# Designing a minibinder for thymidylate synthase

The target is thymidylate synthase from Mycobacteriales.

Target sequence: MTDFCYIEAPNLAAGWLDSILWVAAQPHRKAFHTVTRIVDASLDGSPRIHRAASDLLNEVQLPSVATVANTIFPAAMAAQTPDATELGVRYERVFPELQRLDRNNRNGTYFLRLVAYPGAAGTTTNQLQRIVSALNVELSTDGPKRARYEATLEIPADAPEPITAGIPVFEPSLDTSPMGFPCLSFLSFQHDCSLLHAVAHYRSQWLMQRGLGNYLGIARLQRYLAEQAGLTAGHLTVVVGHAHADHLRQDRIAALTALRQDLNQEAVTSDEATLPAAVH

Starting binder sequence: MSRGSRPTTPEEKAELRALRRQIRDLAREGFRLTGDLEILEFAADVRRYRSIDLAEALVAYLTSYVETARR

The predicted pose of the binder on its target:
Amino acid sequence: MTDFCYIEAPNLAAGWLDSILWVAAQPHRKAFHTVTRIVDASLDGSPRIHRAASDLLNEVQLPSVATVANTIFPAAMAAQTPDATELGVRYERVFPELQRLDRNNRNGTYFLRLVAYPGAAGTTTNQLQRIVSALNVELSTDGPKRARYEATLEIPADAPEPITAGIPVFEPSLDTSPMGFPCLSFLSFQHDCSLLHAVAHYRSQWLMQRGLGNYLGIARLQRYLAEQAGLTAGHLTVVVGHAHADHLRQDRIAALTALRQDLNQEAVTSDEATLPAAVH
Amino acid sequence: MSRGSRPTTPEEKAELRALRRQIRDLAREGFRLTGDLEILEFAADVRRYRSIDLAEALVAYLTSYVETARR
Repeated sequence: MTDFCYIEAPNLAAGWLDSILWVAAQPHRKAFHTVTRIVDASLDGSPRIHRAASDLLNEVQLPSVATVANTIFPAAMAAQTPDATELGVRYERVFPELQRLDRNNRNGTYFLRLVAYPGAAGTTTNQLQRIVSALNVELSTDGPKRARYEATLEIPADAPEPITAGIPVFEPSLDTSPMGFPCLSFLSFQHDCSLLHAVAHYRSQWLMQRGLGNYLGIARLQRYLAEQAGLTAGHLTVVVGHAHADHLRQDRIAALTALRQDLNQEAVTSDEATLPAAVH
Repeated sequence: MSRGSRPTTPEEKAELRALRRQIRDLAREGFRLTGDLEILEFAADVRRYRSIDLAEALVAYLTSYVETARR
């Protein structure tokens, strides 16, 4: 039976584990659609889940969790950079080396589209800096508030420039092909003056090879924006049009299922240990 | 002494170019091994290293970095 998936999880790792296991149980290990809500995007979750994901990736020689996360948000570089304007400049300077070294980056990275989104006549927009500025203005004023914190990773108002040699600019039709990248199409952020929440939309998501890195990259971006605006990261909701539980042998699904069960048992044991003895 | 400033002779300029090539190659290998963008920045910024002394220090640093990453 194919059902609509809604998963709520306390942290990033739990959200990933519950999502990949649910999709793996579906016909052909695919699903239309999934919605995963991570209650606290500031929490990476169990190191055991992170190790399991890394071991799966290493076994099939796919890019690491950290490599995938860095295509969305280069957290280490950001931590050493004063603001989003300088971060954009710094990233753009290193990007030609990234493109040279990895064919998966030949058409750009998610973060490149965030900080250097192509516009008309060869111009680019730093959407990251725009969001930071908009958040700070809104938080410092008393006027009506509206959600204006959006970053597109697709090109919804098509750039008129053709793809050029060396640094490609994606056309929407190329981005929607099975061979095309990126699958993360849209990010939006909302706040209640304390927490910064995020919604991410994926046309398609490959949960084993990219899922945990996707969650970490988006959450790290969310934490960065929150910090730049004096907020704290809140919920992350990931909406996926076509989810895939890829590159999983049955024994690996069984191992992830056993890990999930073991982690649930640890939580139950911890809760019981804190019950007041006076009740008994 | 002049090795801490910009090279002026053809021999010094050729030495700096050779060192810059080494920096670029080492930084790319280091990034391939670790995924660390900050290491890759040495390749992106290689033309900014304009003295032989600095370039030699960077080659030594990146050589050690790559050797450590291979372990």

All structures and binding outcomes described here are computed predictions, not measurements.

## The binder's second helix and its neighbors

The first trial changes binder alanine 43 to asparagine and is predicted to diminish binding greatly. Ala43, in the second helix, packs against target Glu97. The variant has no reliable pose, but a plausible inference is that this spot has little room beyond a methyl group. The starting design remains the template, the best design so far, on which each trial is built.

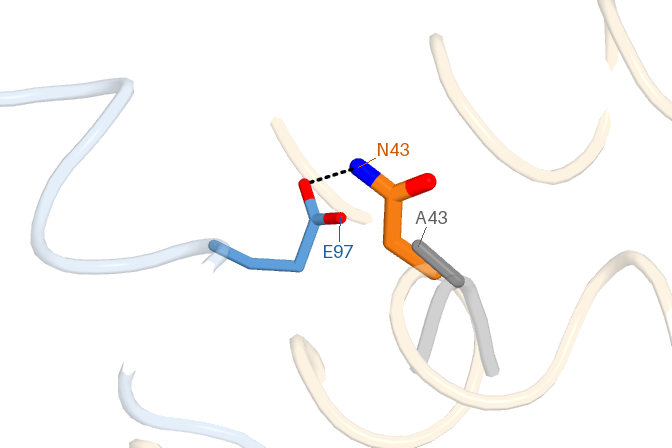
Alanine 43 to asparagine beside target Glu97, with the old side chain gray, the new one orange and target residues blue. Dashes in these pictures mark polar contacts in a single prediction; some don't hold up in repeat predictions, and the text doesn't count them.

Trial 2 combines arginine 28 to serine with leucine 40 to phenylalanine, and ranks far worse. Arg28, in the first helix, forms a salt bridge with target Glu97 and lies against Leu101 and the like-charged Arg100. Binder Leu40 rests on target Val94, Glu97, Leu98 and Leu101. Serine cannot supply the bridge and an aromatic ring may crowd the patch, but no dependable pose emerges, and the two effects cannot be separated.

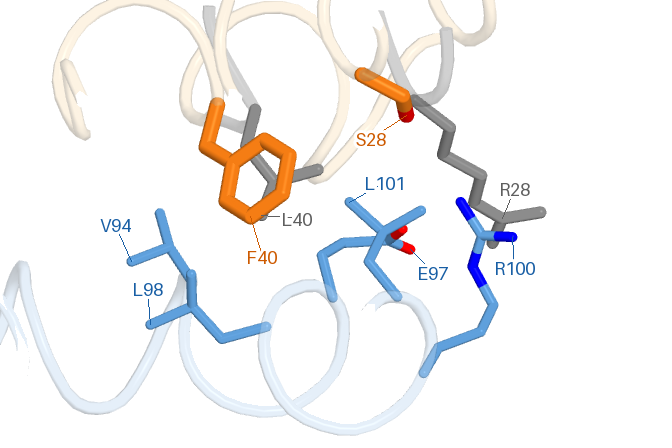
Arginine 28 to serine and leucine 40 to phenylalanine, with target Val94, Glu97, Leu98, Arg100 and Leu101.

In trial 3, leucine 37 to histidine together with aspartate 45 to asparagine is predicted to be very damaging. His37 keeps the leucine's contacts with target Met77 and Leu98 and adds Asn70, Pro74 and Tyr91. Asn45 only grazes target Arg93, where the aspartate made a salt bridge. Wider contact is no guarantee of improvement: the cost may come from a polar ring on a mostly nonpolar surface, the lost charge pair, or both.

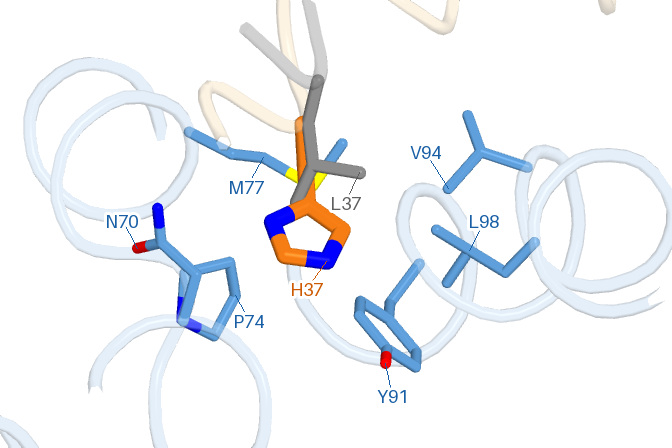
Leucine 37 to histidine among target Asn70, Pro74, Met77, Tyr91, Val94 and Leu98.

Trial 4, glutamate 41 to lysine, ranks far below the template. Glu41 lies across target Met77 and Val94 and forms a salt bridge with Arg90. The variant cannot be placed with confidence, probably because reversing the charge turns that attraction into repulsion.

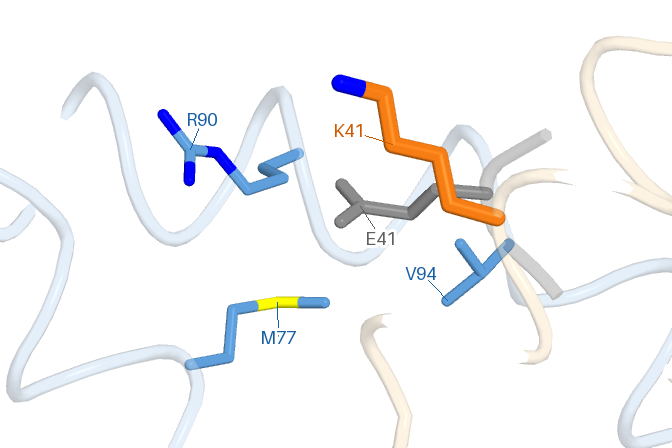
Glutamate 41 to lysine near target Met77, Arg90 and Val94.

Leucine 40 to glycine, in trial 5, is predicted to diminish binding sharply and leaves the pose uncertain. This time position 40 changes alone. Glycine removes the side chain that covers target Val94, Leu98 and Leu101, and it also tends to destabilize helices, so both packing and fold may suffer.

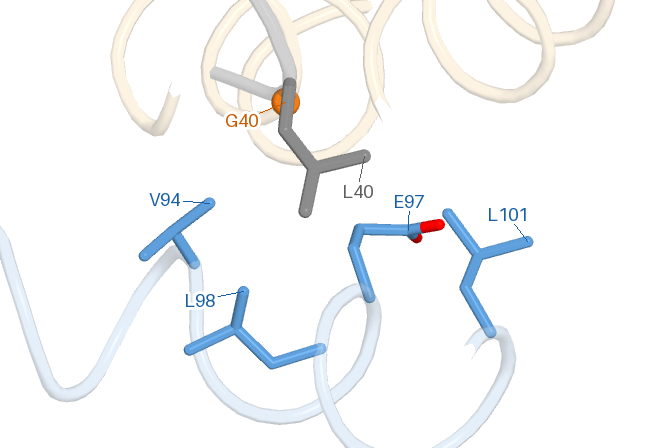
Leucine 40 to glycine facing target Val94, Glu97, Leu98 and Leu101.

Trial 6 changes leucine 37 to glutamate, which also ranks much worse and yields no convincing complex. A carboxylate is costly to strip of water, and the leucine's partners, target Met77 and Leu98, offer no compensating charge. The template is still the starting design.

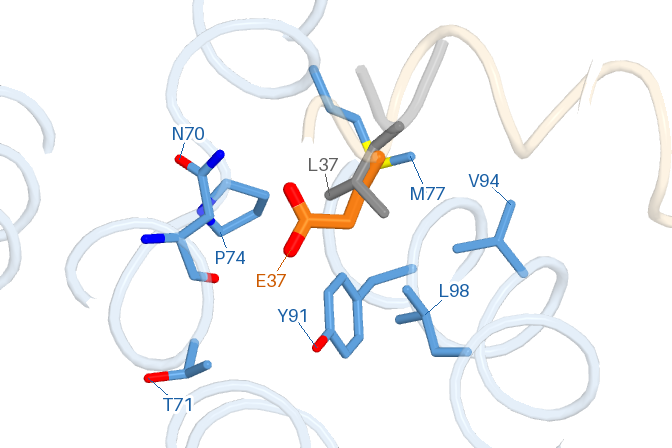
Leucine 37 to glutamate, with target residues including Asn70, Pro74, Met77, Tyr91 and Leu98.

## The third helix and the rim of the interface

Trial 7, glutamate 67 to alanine in the binder's third helix, is predicted to boost binding. Neither side chain touches the target consistently, so the contacts do not explain the gain. Alanine favors helices and might steady the fold. This variant becomes the template.

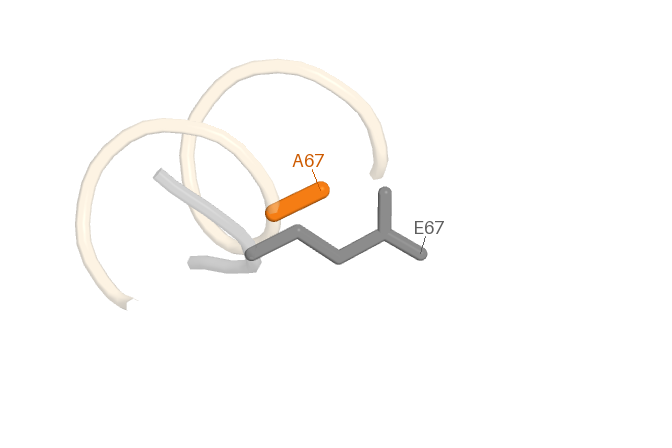
Glutamate 67 to alanine, with no target residue near enough to draw.

Trial 8 repeats glutamate 41 to lysine on the new template, and the replacement is again predicted to be severely damaging. The salt bridge to target Arg90 is forfeited and no reliable pose is found, which strengthens the inference that a positive charge is unsuitable here.

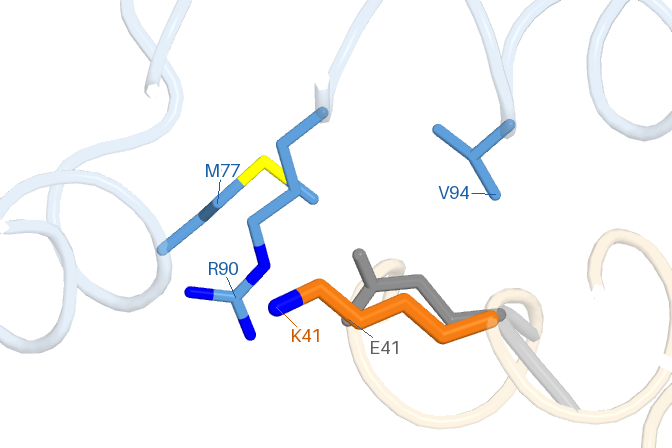
Glutamate 41 to lysine, laid onto the earlier design's pose beside target Met77, Arg90 and Val94.

In trial 9, leucine 58 to isoleucine is predicted to be tolerated, ranking about level with the template. Both hydrophobic side chains sit in the third helix without lasting target contact. Elsewhere, binder Glu38 loses a hydrogen bond to target Gln80 at no evident cost. The replacement is not carried forward.

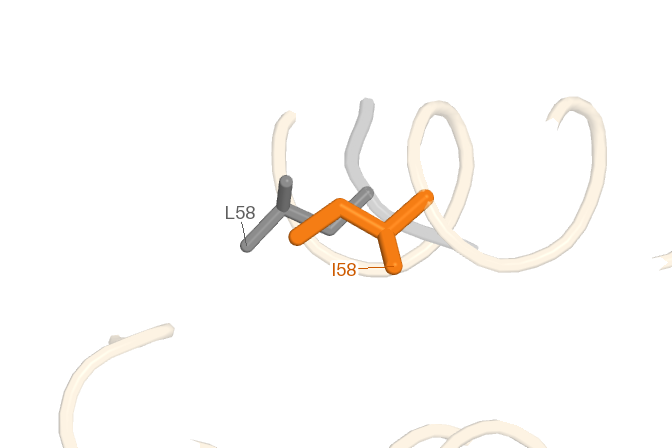
Leucine 58 to isoleucine, with no target residue within drawing range.

Arginine 48 to asparagine, in trial 10, ranks worse. Arg48, in the second helix, packs against target Arg93 despite their like charges, whereas Asn48 makes no steady contact. Relieving the repulsion might seem helpful, but the long side chain's packing may be worth more, or asparagine may suit the helix less well.

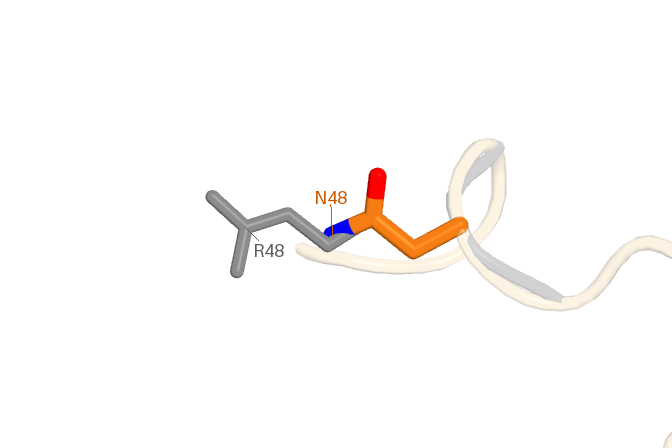
Arginine 48 to asparagine, with the old binder laid onto the new pose and no target residue close enough to show.

Trial 11 pairs aspartate 25 to alanine with aspartate 36 to glutamate and leaves predicted binding essentially unchanged. Position 25, in the first helix, stays clear of the target, while the longer Glu36 just reaches target Ala76 from a loop. Binder Glu38 trades its bonds with target Gln80 and Arg90 for packing on Ala76 and a hydrogen bond to the Met77 backbone, suggesting an adaptable rim. The template stays as it is.

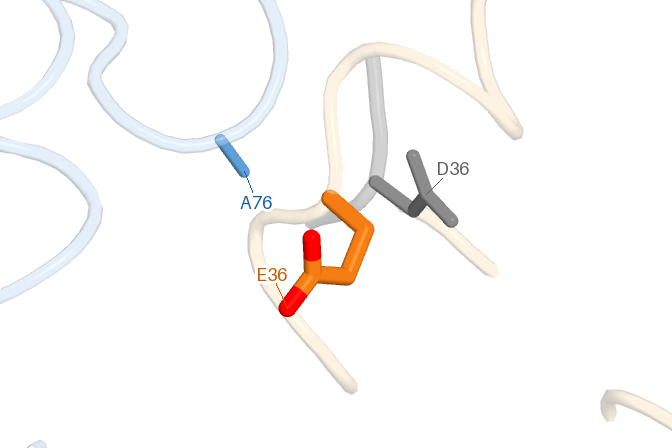
Aspartate 36 to glutamate beside target Ala76.

## The hydrophobic patch and its charged border

Trial 12, alanine 43 to lysine, is predicted to be highly damaging. Lysine could in principle pair with target Glu97, which the alanine touches, yet no credible pose results. Since neutral asparagine also fares badly, size seems a likelier constraint than charge.

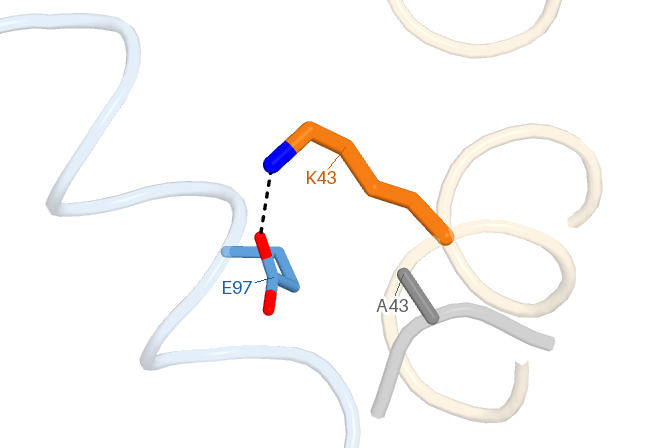
Alanine 43 to lysine next to target Glu97.

In trial 13, aspartate 36 to glutamate with leucine 37 to valine is predicted to be advantageous. In the template, Leu37 packs against target Met77, Tyr91 and Leu98. Val37 keeps Tyr91 and Leu98, gives up Met77 and gains Asn70, Pro74 and Val94. Binder Glu38 takes up packing on Met77 and loses its salt bridge to Arg90, while Glu36 only brushes target Asn70 and Ala76.

A compact nonpolar side chain may settle into this patch better than leucine, histidine or glutamate. Glu36 brought no gain in trial 11, which also points toward the valine, but neither replacement is tested alone. Both enter the template.

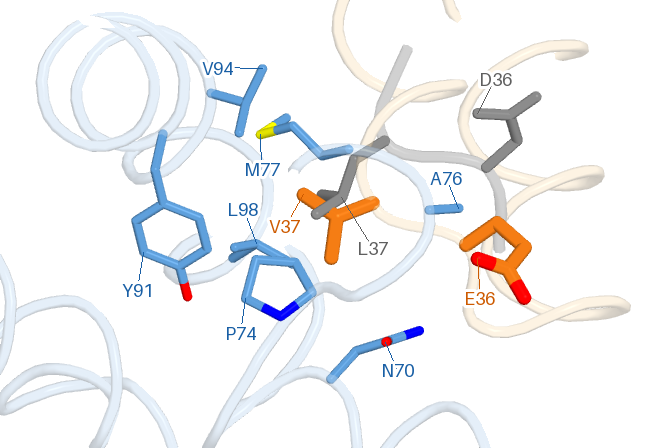
Leucine 37 to valine and aspartate 36 to glutamate, with target Asn70, Pro74, Ala76, Met77, Tyr91, Val94 and Leu98.

Trial 14, phenylalanine 31 to valine, ranks far worse and has no trustworthy pose. Phe31 extends from the first helix onto target Leu98 and Leu101. Valine is also nonpolar but is probably too short to cover them.

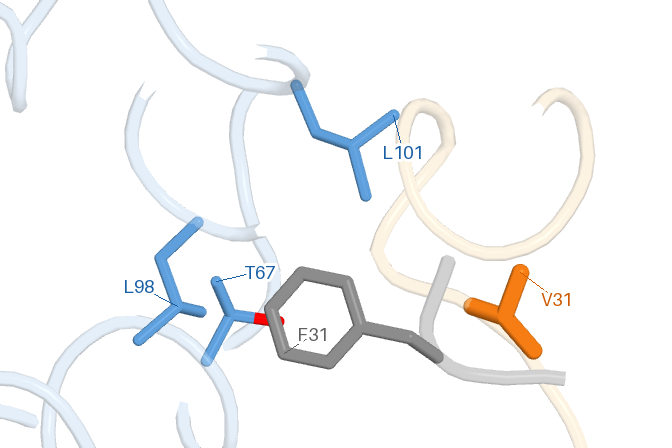
Phenylalanine 31 to valine, laid onto the earlier design's pose near target Thr67, Leu98 and Leu101.

Trial 15 combines glutamate 38 to alanine with aspartate 45 to asparagine and is predicted to diminish binding. Ala38 still packs on target Met77, and position 45 only skims target Arg93 before and after, so the contacts give no clear reason. Removing negative charge near target Arg90 and Arg93 may weaken longer-range attraction, though neither replacement can be singled out.

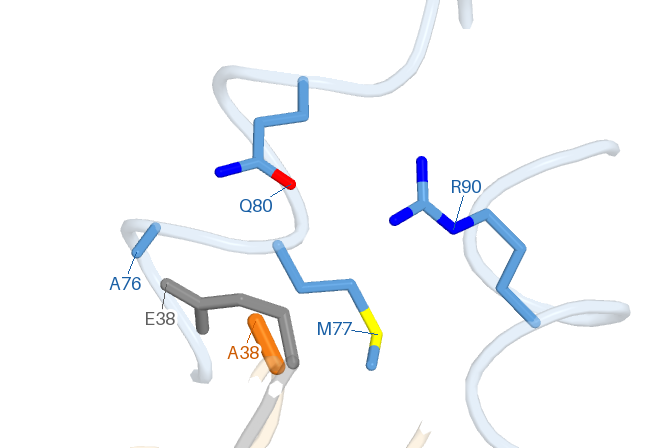
Glutamate 38 to alanine near target Ala76, Met77, Gln80 and Arg90.

Glutamate 41 to histidine, in trial 16, ranks much worse. His41 makes a hydrogen bond to target Arg90 in place of the salt bridge and loses the packing on Met77 and Val94. Binder Glu38 now pairs with Arg90, apparently without making up the loss. As with lysine, the result suggests that glutamate's charge and shape suit this position.

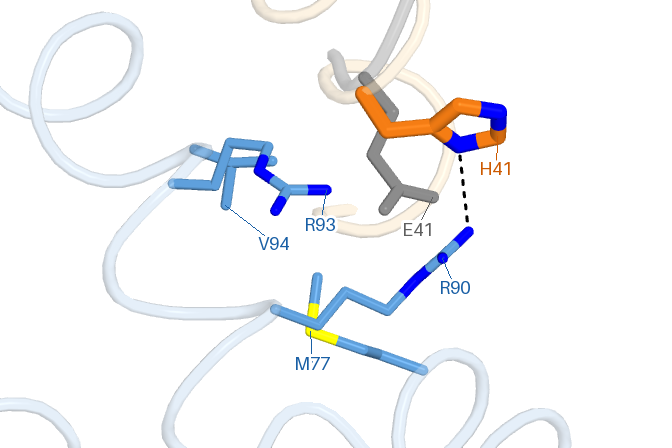
Glutamate 41 to histidine among target Met77, Arg90, Arg93 and Val94.

## The complex as a whole

The best design is the template from trial 13, carrying aspartate 36 to glutamate, leucine 37 to valine and glutamate 67 to alanine. It ranks far better than the start, and its interface is predicted with confidence.

Final binder sequence: MSRGSRPTTPEEKAELRALRRQIRDLAREGFRLTGEVEILEFAADVRRYRSIDLAEALVAYLTSYVATARR

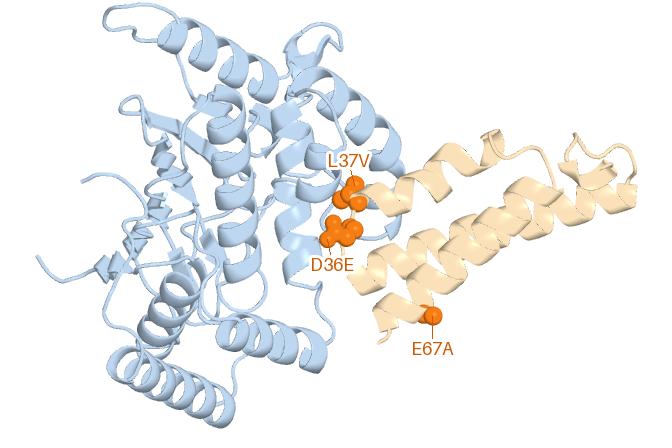
The final complex, with the target pale blue, the binder pale orange and side chains that differ from the start as orange spheres.

The predictions favor close nonpolar packing on target Val94, Leu98 and Leu101, extending to Pro74 and Tyr91. The binder supplies it with a large ring at Phe31, an aliphatic side chain at Leu40 and a compact one at Val37, while Ala43 stays small against target Glu97. At the border, binder Glu41 pairs with target Arg90 and covers Met77, and binder Arg28 pairs with Glu97, although Arg28 is never tested alone. Keeping Arg48 and the acidic residues at 38 and 45 is also favored.

The predictions argue against polar or charged side chains at binder position 37, shrinking 31 or 40, enlarging 43, and giving up the glutamate at 41.